Binder changes at a tryptophan site on a DUF2188 protein

The target was a DUF2188 domain-containing protein from Paracoccus: MADKDRELIIEVCASGTEPAEWLVSGPKYEGEEITGGDVIRSTREAAIDEARHRATWVKKQPVRIEVAAGDGHDAEEWVEDTASS

The starting design was a 92-residue helical minibinder: SERRERIRDRIEKAKGAENKEELSEELKELIEDVKELIEEVIEDNPQYNGDLAMVQSVQSMVEAGLLEKDEYENYIEALEDLLDELEAVLAA

In silico complex, binder last:
């Protein structure tokens, strides 16, 4: 379970409100719901910027950013290569 | 140099922690030390505003106590890298 090669996920999700707010959660393992450090950003772009910054702090494991579909946007995923020893 | 030695001691303690409670304690103190350093340089070095925000987010994650030891190790390494940068700024 505590395999250092396990991928962590940073999620960007629209909140479903009007106007949409964007929740940034993780890094966390797939299926985990909370990390304690979730933040909200007012725009999708700001949330993605936050997620990218968080990815740089994942020094010892692979990490991926997942941007969920919402507010008229398609779902997006990309893998951030921050693995360093 | 007294602060540098103290912070390095905290990094080593965090790397050697045996359980999440010890790790959480050491990481909280390391975070406060790094936060103080950022605050000393932030007015003249606004490029670190994003790092200050990240330190605060990591602090919240640690205070929630929900992460596994391996997950916290990512943040110890990140804080160590940031410390190296800040020491260079302070020495300049």
């Amino acid at each position: 379970m505590a395999d250092k090669d396990r991928e962590l996920i940073i999620e960007v999700c629209a909140s479903g409100t009007e106007p949409a707010e964007w929740l940034v959660s993780g890094p966390k393992y797939e299926g985990e719901e909370i990390t304690g450090g979730d933040v909200i950003r007012s725009t999708r772009e700001a949330a993605i910027d936050e997620a990218r910054h968080r990815a740089t702090w994942v020094k010892k494991q692979p990490v991926r950013i997942e941007v969920a579909a919402g507010d008229g946007h398609d779902a997006e995923e990309w893998v951030e290569d921050t693995a360093s020893s | 140099s007294e602060r540098r030695e103290r912070i390095r001691d905290r990094i080593e303690k965090a790397k050697g922690a045996e359980n999440k409670e010890e790790l959480s304690e050491e990481l909280k103190e390391l975070i406060e030390d790094v936060k103080e350093l950022i605050e000393e340089v932030i007015e003249d070095n606004p490029q670190y505003n994003g790092d200050l925000a990240m330190v605060q987010s990591v602090q919240s994650m640690v205070e929630a106590g929900l992460l596994e030891k391996d997950e916290y190790e990512n943040y110890i390494e990140a804080l160590e890298d940031l410390l190296d940068e800040l020491e260079a700024v302070l020495a300049a």

The site comprised a target helix bearing H53, R54 and W57, together with neighbouring loops and strands. Binder helices 3 and 4 surrounded the target's W57 with M54, V55, V58, Y75, A78, L79 and L82. On one side, binder D51 and S57 hydrogen-bonded to target H53 and R54, respectively. On the other, binder N74, E77 and D81 met the target loop running from V58 to Q61.

All structures and binding effects described here were computed, not measured. Each round altered the best design so far, called the parent.

Round 1 made E71→T in helix 4, where the glutamate lay against target L8 and Y29, close to the like charge of target E32. The variant was predicted to be a weaker binder than the parent and was dropped. The threonine hydrogen-bonded to target Q61, but the pose shifted and binder E73 lost its salt bridge to target K4. Any relief of charge repulsion apparently did not pay for the rearrangement.

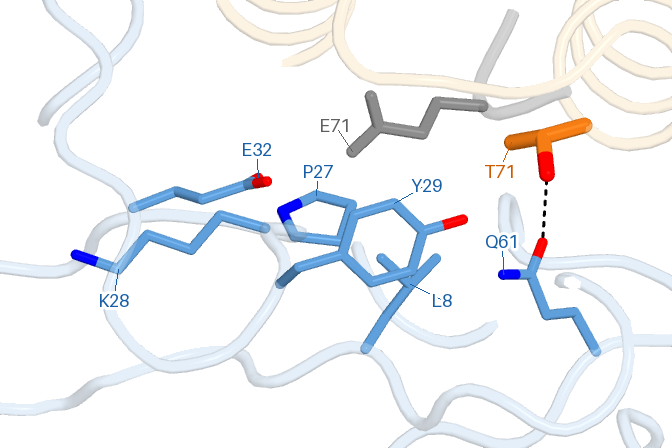
E71→T near target L8, Y29, E32 and Q61, with the old side chain gray, the new one orange and target residues blue. Each close-up shows one of several predicted models, with close polar atoms joined by dashes; a bond that most other predictions lack is treated as absent in the text.

Round 2 combined D70→T/E71→V/Y75→L/A78→D, all in helix 4. D70 grazed target K4 and Q61, E71 met target L8 and Y29, and Y75 and A78 both touched target W57. Relative to the parent, this was predicted to bind far worse, and it was set aside with no reliable pose to inspect. A carboxylate pressed against the indole is a plausible culprit, though no single change can be blamed.

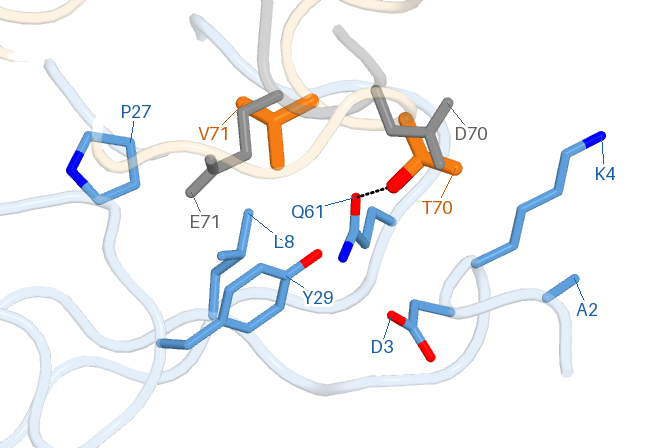
E71→V and D70→T, with target K4, L8, Y29 and Q61.

Round 3 tried L79→F, enlarging a helix 4 leucine that rested on target W57. The change impaired computed binding, so the leucine stayed. The phenylalanine still met the tryptophan, and binder D51 gained a hydrogen bond to it, while binder A78 lost contact with target K59. These small differences do not clearly explain the decline.

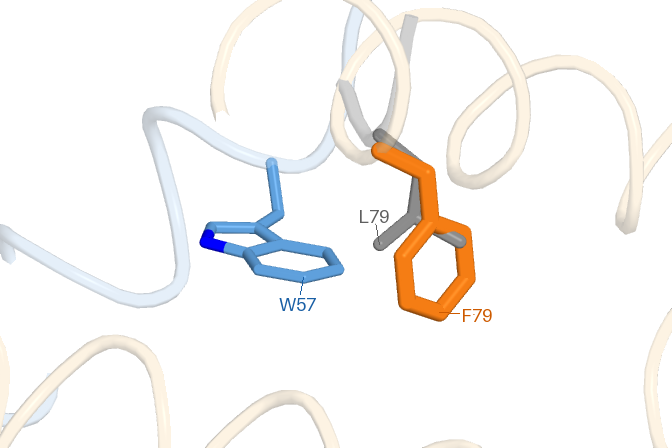
L79→F beside target W57.

Round 4 introduced G50→S/Q56→K/S57→N/A78→S. In helix 3, G50 brushed target H53, Q56 had no consistent partner, and S57 bonded to target R54. In helix 4, A78 sat against target W57 and K59. The variant was a stronger binder in the prediction and became the parent.

In a shifted pose, S50 hydrogen-bonded to target E50 and touched target H53, while K56 only skimmed target G36 and G37. N57 lay over target G26 and bonded to the backbone of target P27. S78 bonded to the backbone of target W57, and the unchanged binder S60 to that of target G36. Short polar side chains suit exposed main chain, which probably helped, but the credit belongs to the set.

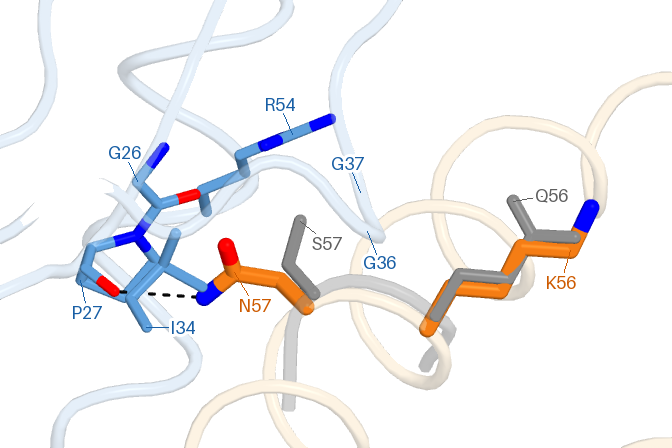
S57→N and Q56→K near target G26, P27, G36, G37 and R54, with the old binder laid onto the new pose.

Round 5 made D51→N/N74→D/E77→R/L82→M. D51 had hydrogen-bonded to target H53 and W57, and N74 to target Q61 and the backbone of K59 and K60. E77 leaned on target K59, and L82 on target W57. Predicted binding was far worse than the parent's, no trustworthy pose emerged, and the set was discarded. Aspartate lacks asparagine's side-chain donor, and arginine would face a lysine-bearing loop, so either could have contributed.

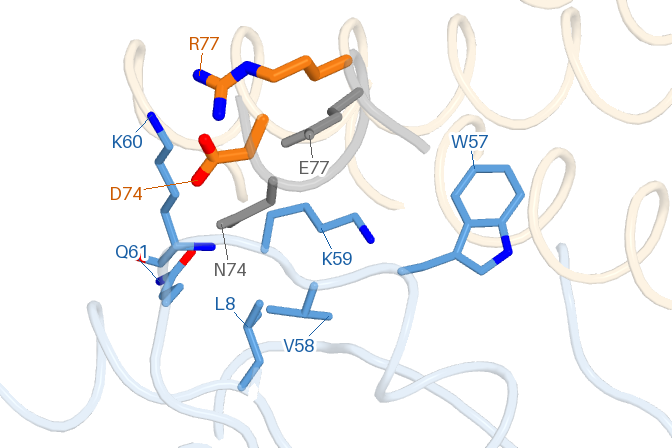
N74→D and E77→R near target V58, K59, K60 and Q61, with the variant laid onto the earlier design's pose.

Round 6 tried L27→F in helix 2, at a position with no sustained target contact. It improved modelled binding and was carried forward. The phenylalanine did not engage the target either, yet the backbone of binder L66 gained a hydrogen bond to target R6, and binder E71 gained one to target Q61. The larger ring may have adjusted how the binder's helices sat together, an indirect effect that the contacts cannot establish.

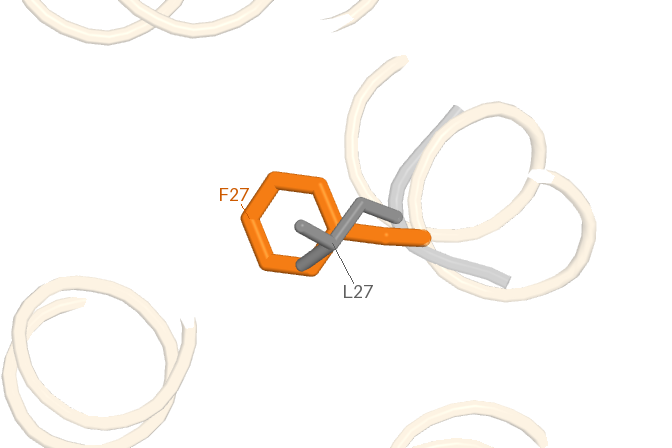
L27→F, with no target residue close enough to be drawn.

Round 7 combined S50→R/A53→E/N57→H/E71→A. S50 bonded to target E50, A53 lightly touched target E50, V39 and their neighbours, and N57 met target G26 and P27. E71 by now formed a salt bridge with target R6 and hydrogen bonds with target Y29 and Q61. The variant was computed to be a weaker binder than the parent and was not kept. H57 preserved the backbone bond and E53 settled against target V39, but R50 lost the bond to target E50, and A71 merely grazed target Q61. Losing those polar links was the likely cost.

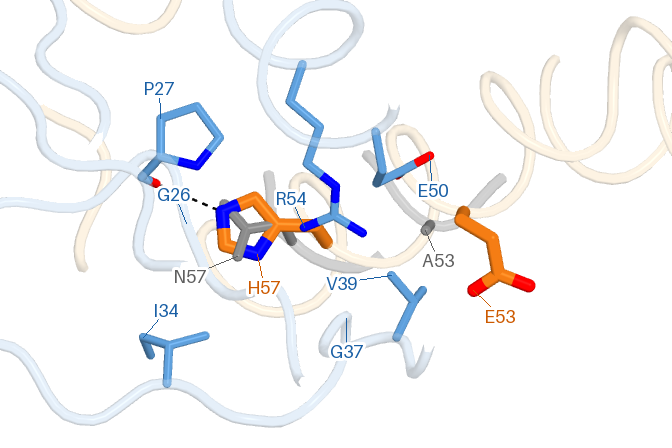
N57→H and A53→E, with target G26, P27, V39, E50 and R54.

Round 8 made M54→F/L66→K/N74→W/D81→E. M54 nestled among target P27, R54 and W57, and the loop residue L66 among target Y29, E32 and I34. N74 bonded to target K60 and Q61, while D81 just reached target K59. Relative to the parent, the variant was expected to bind far worse and was rejected. It could not be placed with confidence. Bulky rings in fitted positions and a charge on a largely nonpolar patch are both reasonable suspects.

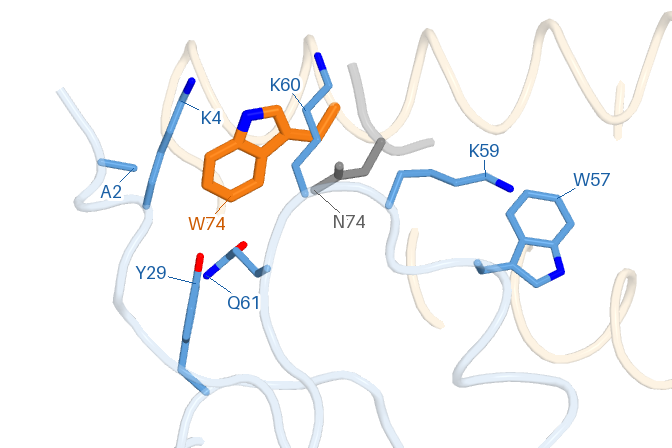
N74→W, with target W57, K59, K60 and Q61.

Round 9 returned to L79→F in the current parent, where the leucine still contacted target W57. The change did not appreciably move predicted binding and was not adopted. F79 kept the tryptophan contact. Binder N74 gained bonds to the backbone of target K59 and Q61, while binder L66 and E71 lost theirs to target R6 and Q61. The contrast with round 3 suggests that the ring's effect depended on the surrounding design.

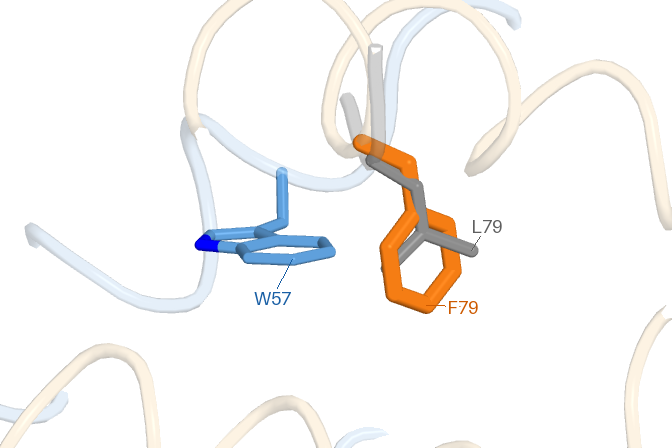
L79→F and target W57.

Round 10 tried A64→K in helix 3, where the alanine made glancing contact with target I34. The variant was predicted to be about as effective a binder as the parent, which stayed. The lysine lay along target I34 and hydrogen-bonded to the backbone of target E33, but binder N74 lost its bonds to target K60 and Q61. A gain at one edge may have been cancelled at the other.

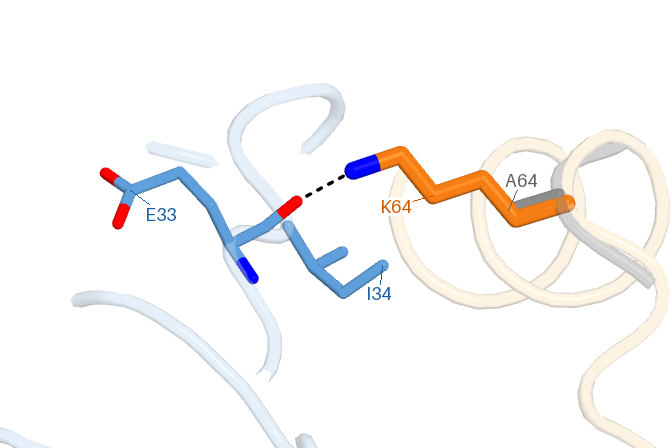
A64→K beside target E33 and I34.

Round 11 made the reversion N57→S, removing the amide that covered target G26 and bonded to the backbone of target P27. Relative to the parent, it was predicted to bind worse, so the asparagine remained. Serine only brushed target G26, G36 and G37, and binder L66 and E71 lost their links to target R6. This single change supports a role for asparagine, probably because serine was too short to reach the same backbone in this pose.

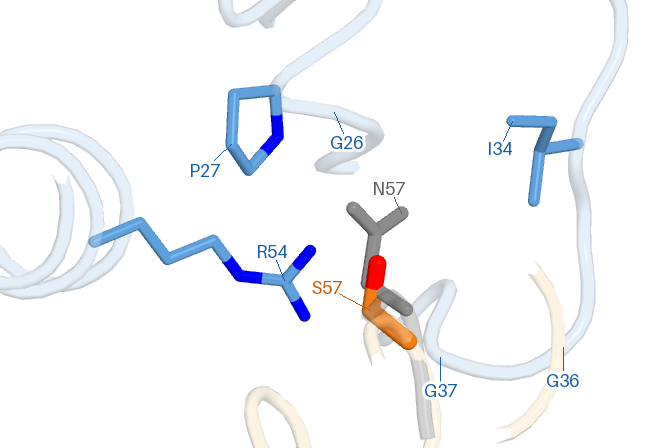
N57→S, with target G26, P27, G36 and G37.

Round 12 combined E43→K/A64→K/L79→F. E43, in helix 2, had no regular target contact, A64 skimmed target I34, and L79 rested on target W57. Together the changes improved computed binding, giving a new parent. K64 bonded to the backbone of target E33, F79 stayed on the tryptophan, and K43 found no target partner. Binder N74 again lost its bonds to target K60 and Q61. Since A64→K and L79→F had each been neutral in the same parent, the gain could reflect the charge reversal at 43 or cooperation among the changes. The contacts do not settle it.

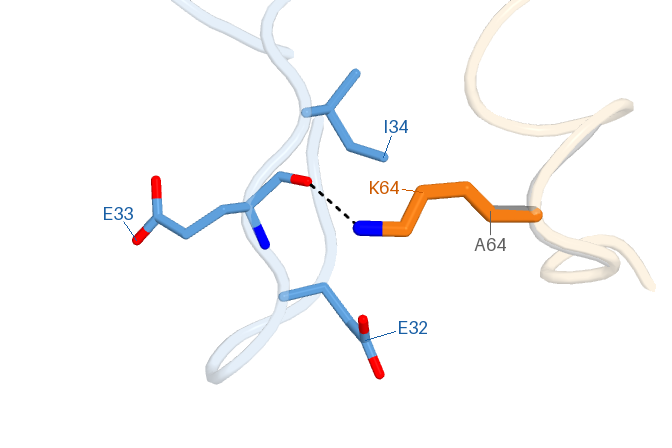
A64→K, with target E32, E33 and I34.

Round 13 tried M61→L in helix 3, where the methionine touched target I34. The variant was modelled as a roughly equal binder, and the parent was retained. Leucine contacted both target Y29 and I34, while binder L66 lost touch with that isoleucine. The patch seemed to accept either aliphatic shape by redistributing its contacts.

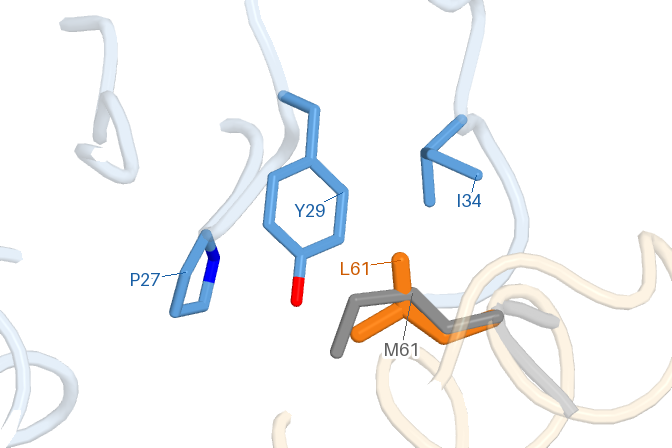
M61→L, with target P27, Y29 and I34.

Round 14 made V55→T, putting a hydroxyl in place of a methyl on a helix 3 residue that met target W57. Predicted binding was about the same as the parent's, and valine stayed. Threonine made only faint contact with the indole, but binder D51 and V58 closed against it, and binder E68 formed a salt bridge with target R6. Those gains may have compensated.

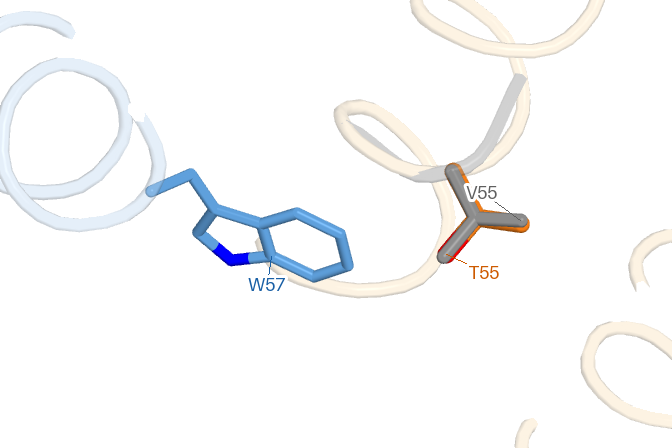
V55→T beside target W57.

Round 15 combined K56→R/E71→P/F79→Y/D81→R. K56 grazed target G36 and G37, E71 linked target R6, Y29 and Q61, F79 lay on target W57, and D81 paired with target K59. The set severely impaired predicted binding, gave no dependable pose and was dropped. Proline would remove the glutamate's polar network and might disturb helix 4, while arginine at 81 would turn an attraction into a repulsion.

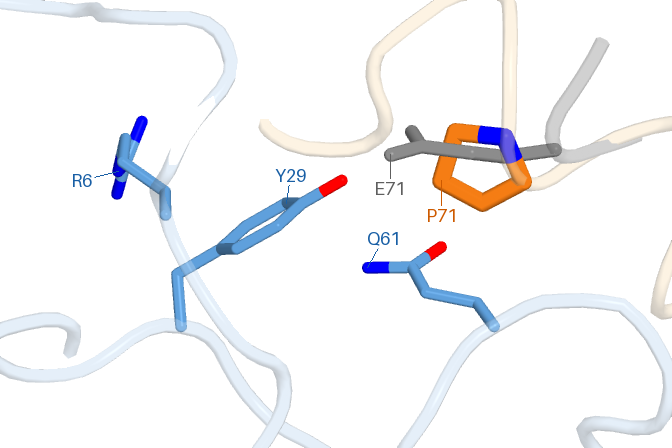
E71→P, with target R6, Y29 and Q61.

Round 16 tried D70→H in helix 4, where the aspartate had no persistent target contact. The variant was expected to be about as good a binder as the parent and was not taken up. Histidine hydrogen-bonded to the backbone of target K4. A bond so near the target's N terminus, where chains are often mobile, may be worth little.

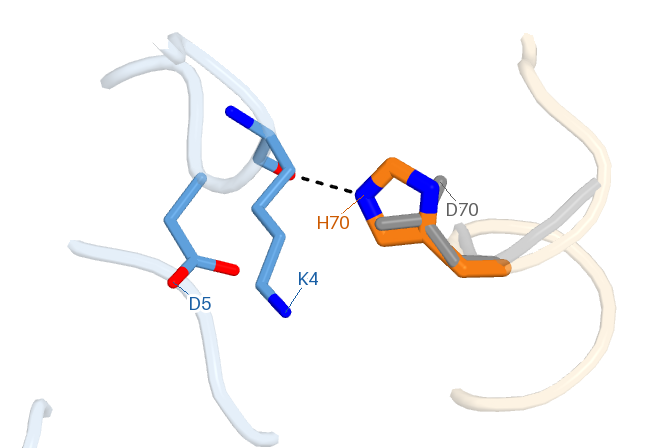
D70→H, with target K4 and D5.

Round 17 made S50→Y/D51→M/L66→M/L67→K. S50 bonded to target E50, and D51 to target H53 and W57. In the binder's loop, L66 engaged target R6, Y29, E32 and I34, while L67 brushed target R6 and Y29. Relative to the parent, this was predicted to bind far worse and was discarded. None of the new residues held a stable target contact, binder V55 left target W57, and binder E71 lost its bonds to target R6 and Q61. Replacing short polar groups with bulky ones may have unseated helix 3, although the loop changes could share the blame.

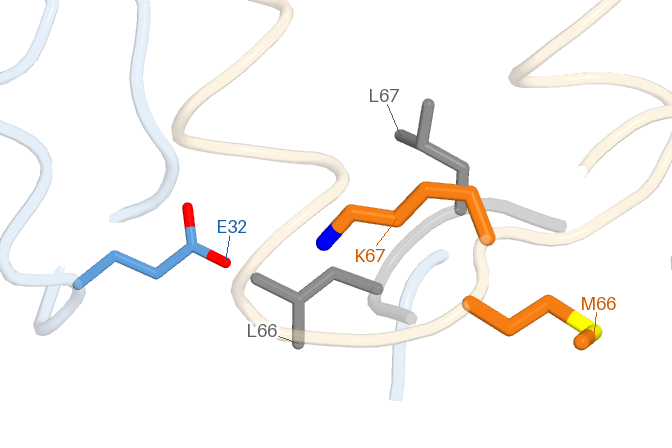
L66→M and L67→K with target E32, the old binder laid onto the new pose.

The best design was the one from round 12, predicted to bind far better than the start and modelled with a confident interface. It carried L27→F/E43→K/G50→S/Q56→K/S57→N/A64→K/A78→S/L79→F.

Its sequence was: SERRERIRDRIEKAKGAENKEELSEEFKELIEDVKELIEEVIKDNPQYNSDLAMVKNVQSMVEKGLLEKDEYENYIESFEDLLDELEAVLAA

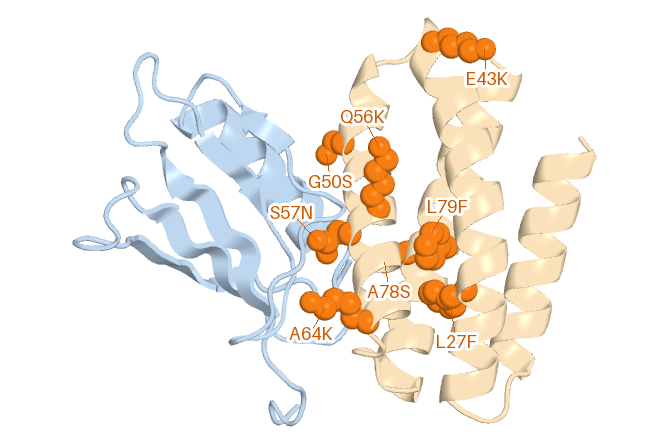
The whole final complex, with the target pale blue, the binder pale orange and side chains that differ from the start as orange spheres.

The predictions favored a mostly nonpolar cradle for target W57, built from binder M54, V55, F79 and L82, with hydrogen bonds from D51 and a small S78. Around it they favored polar side chains that reached target main chain: binder N57 to target P27, S60 to target G36 and N74 to target K59. Of these, asparagine over serine at 57 had the most direct support. Binder M61 and L66 supplied aliphatic cover for target I34, and binder S50 offered a hydroxyl to target E50. The acidic binder residues E71, E77 and D81 matched target R6, K60 and K59, respectively, and every variant that replaced E71 fared worse.

The predictions tolerated threonine at binder position 55, leucine at 61 and histidine at 70. They favored F27 away from the interface, whereas K43, K64 and F79 showed a benefit only as a group. They disfavored sets that put charges at binder positions 66 or 78, bulky residues at 50, 51, 54 or 74, proline at 71, or arginines opposite the target's lysines, though those changes were only ever tested in combination.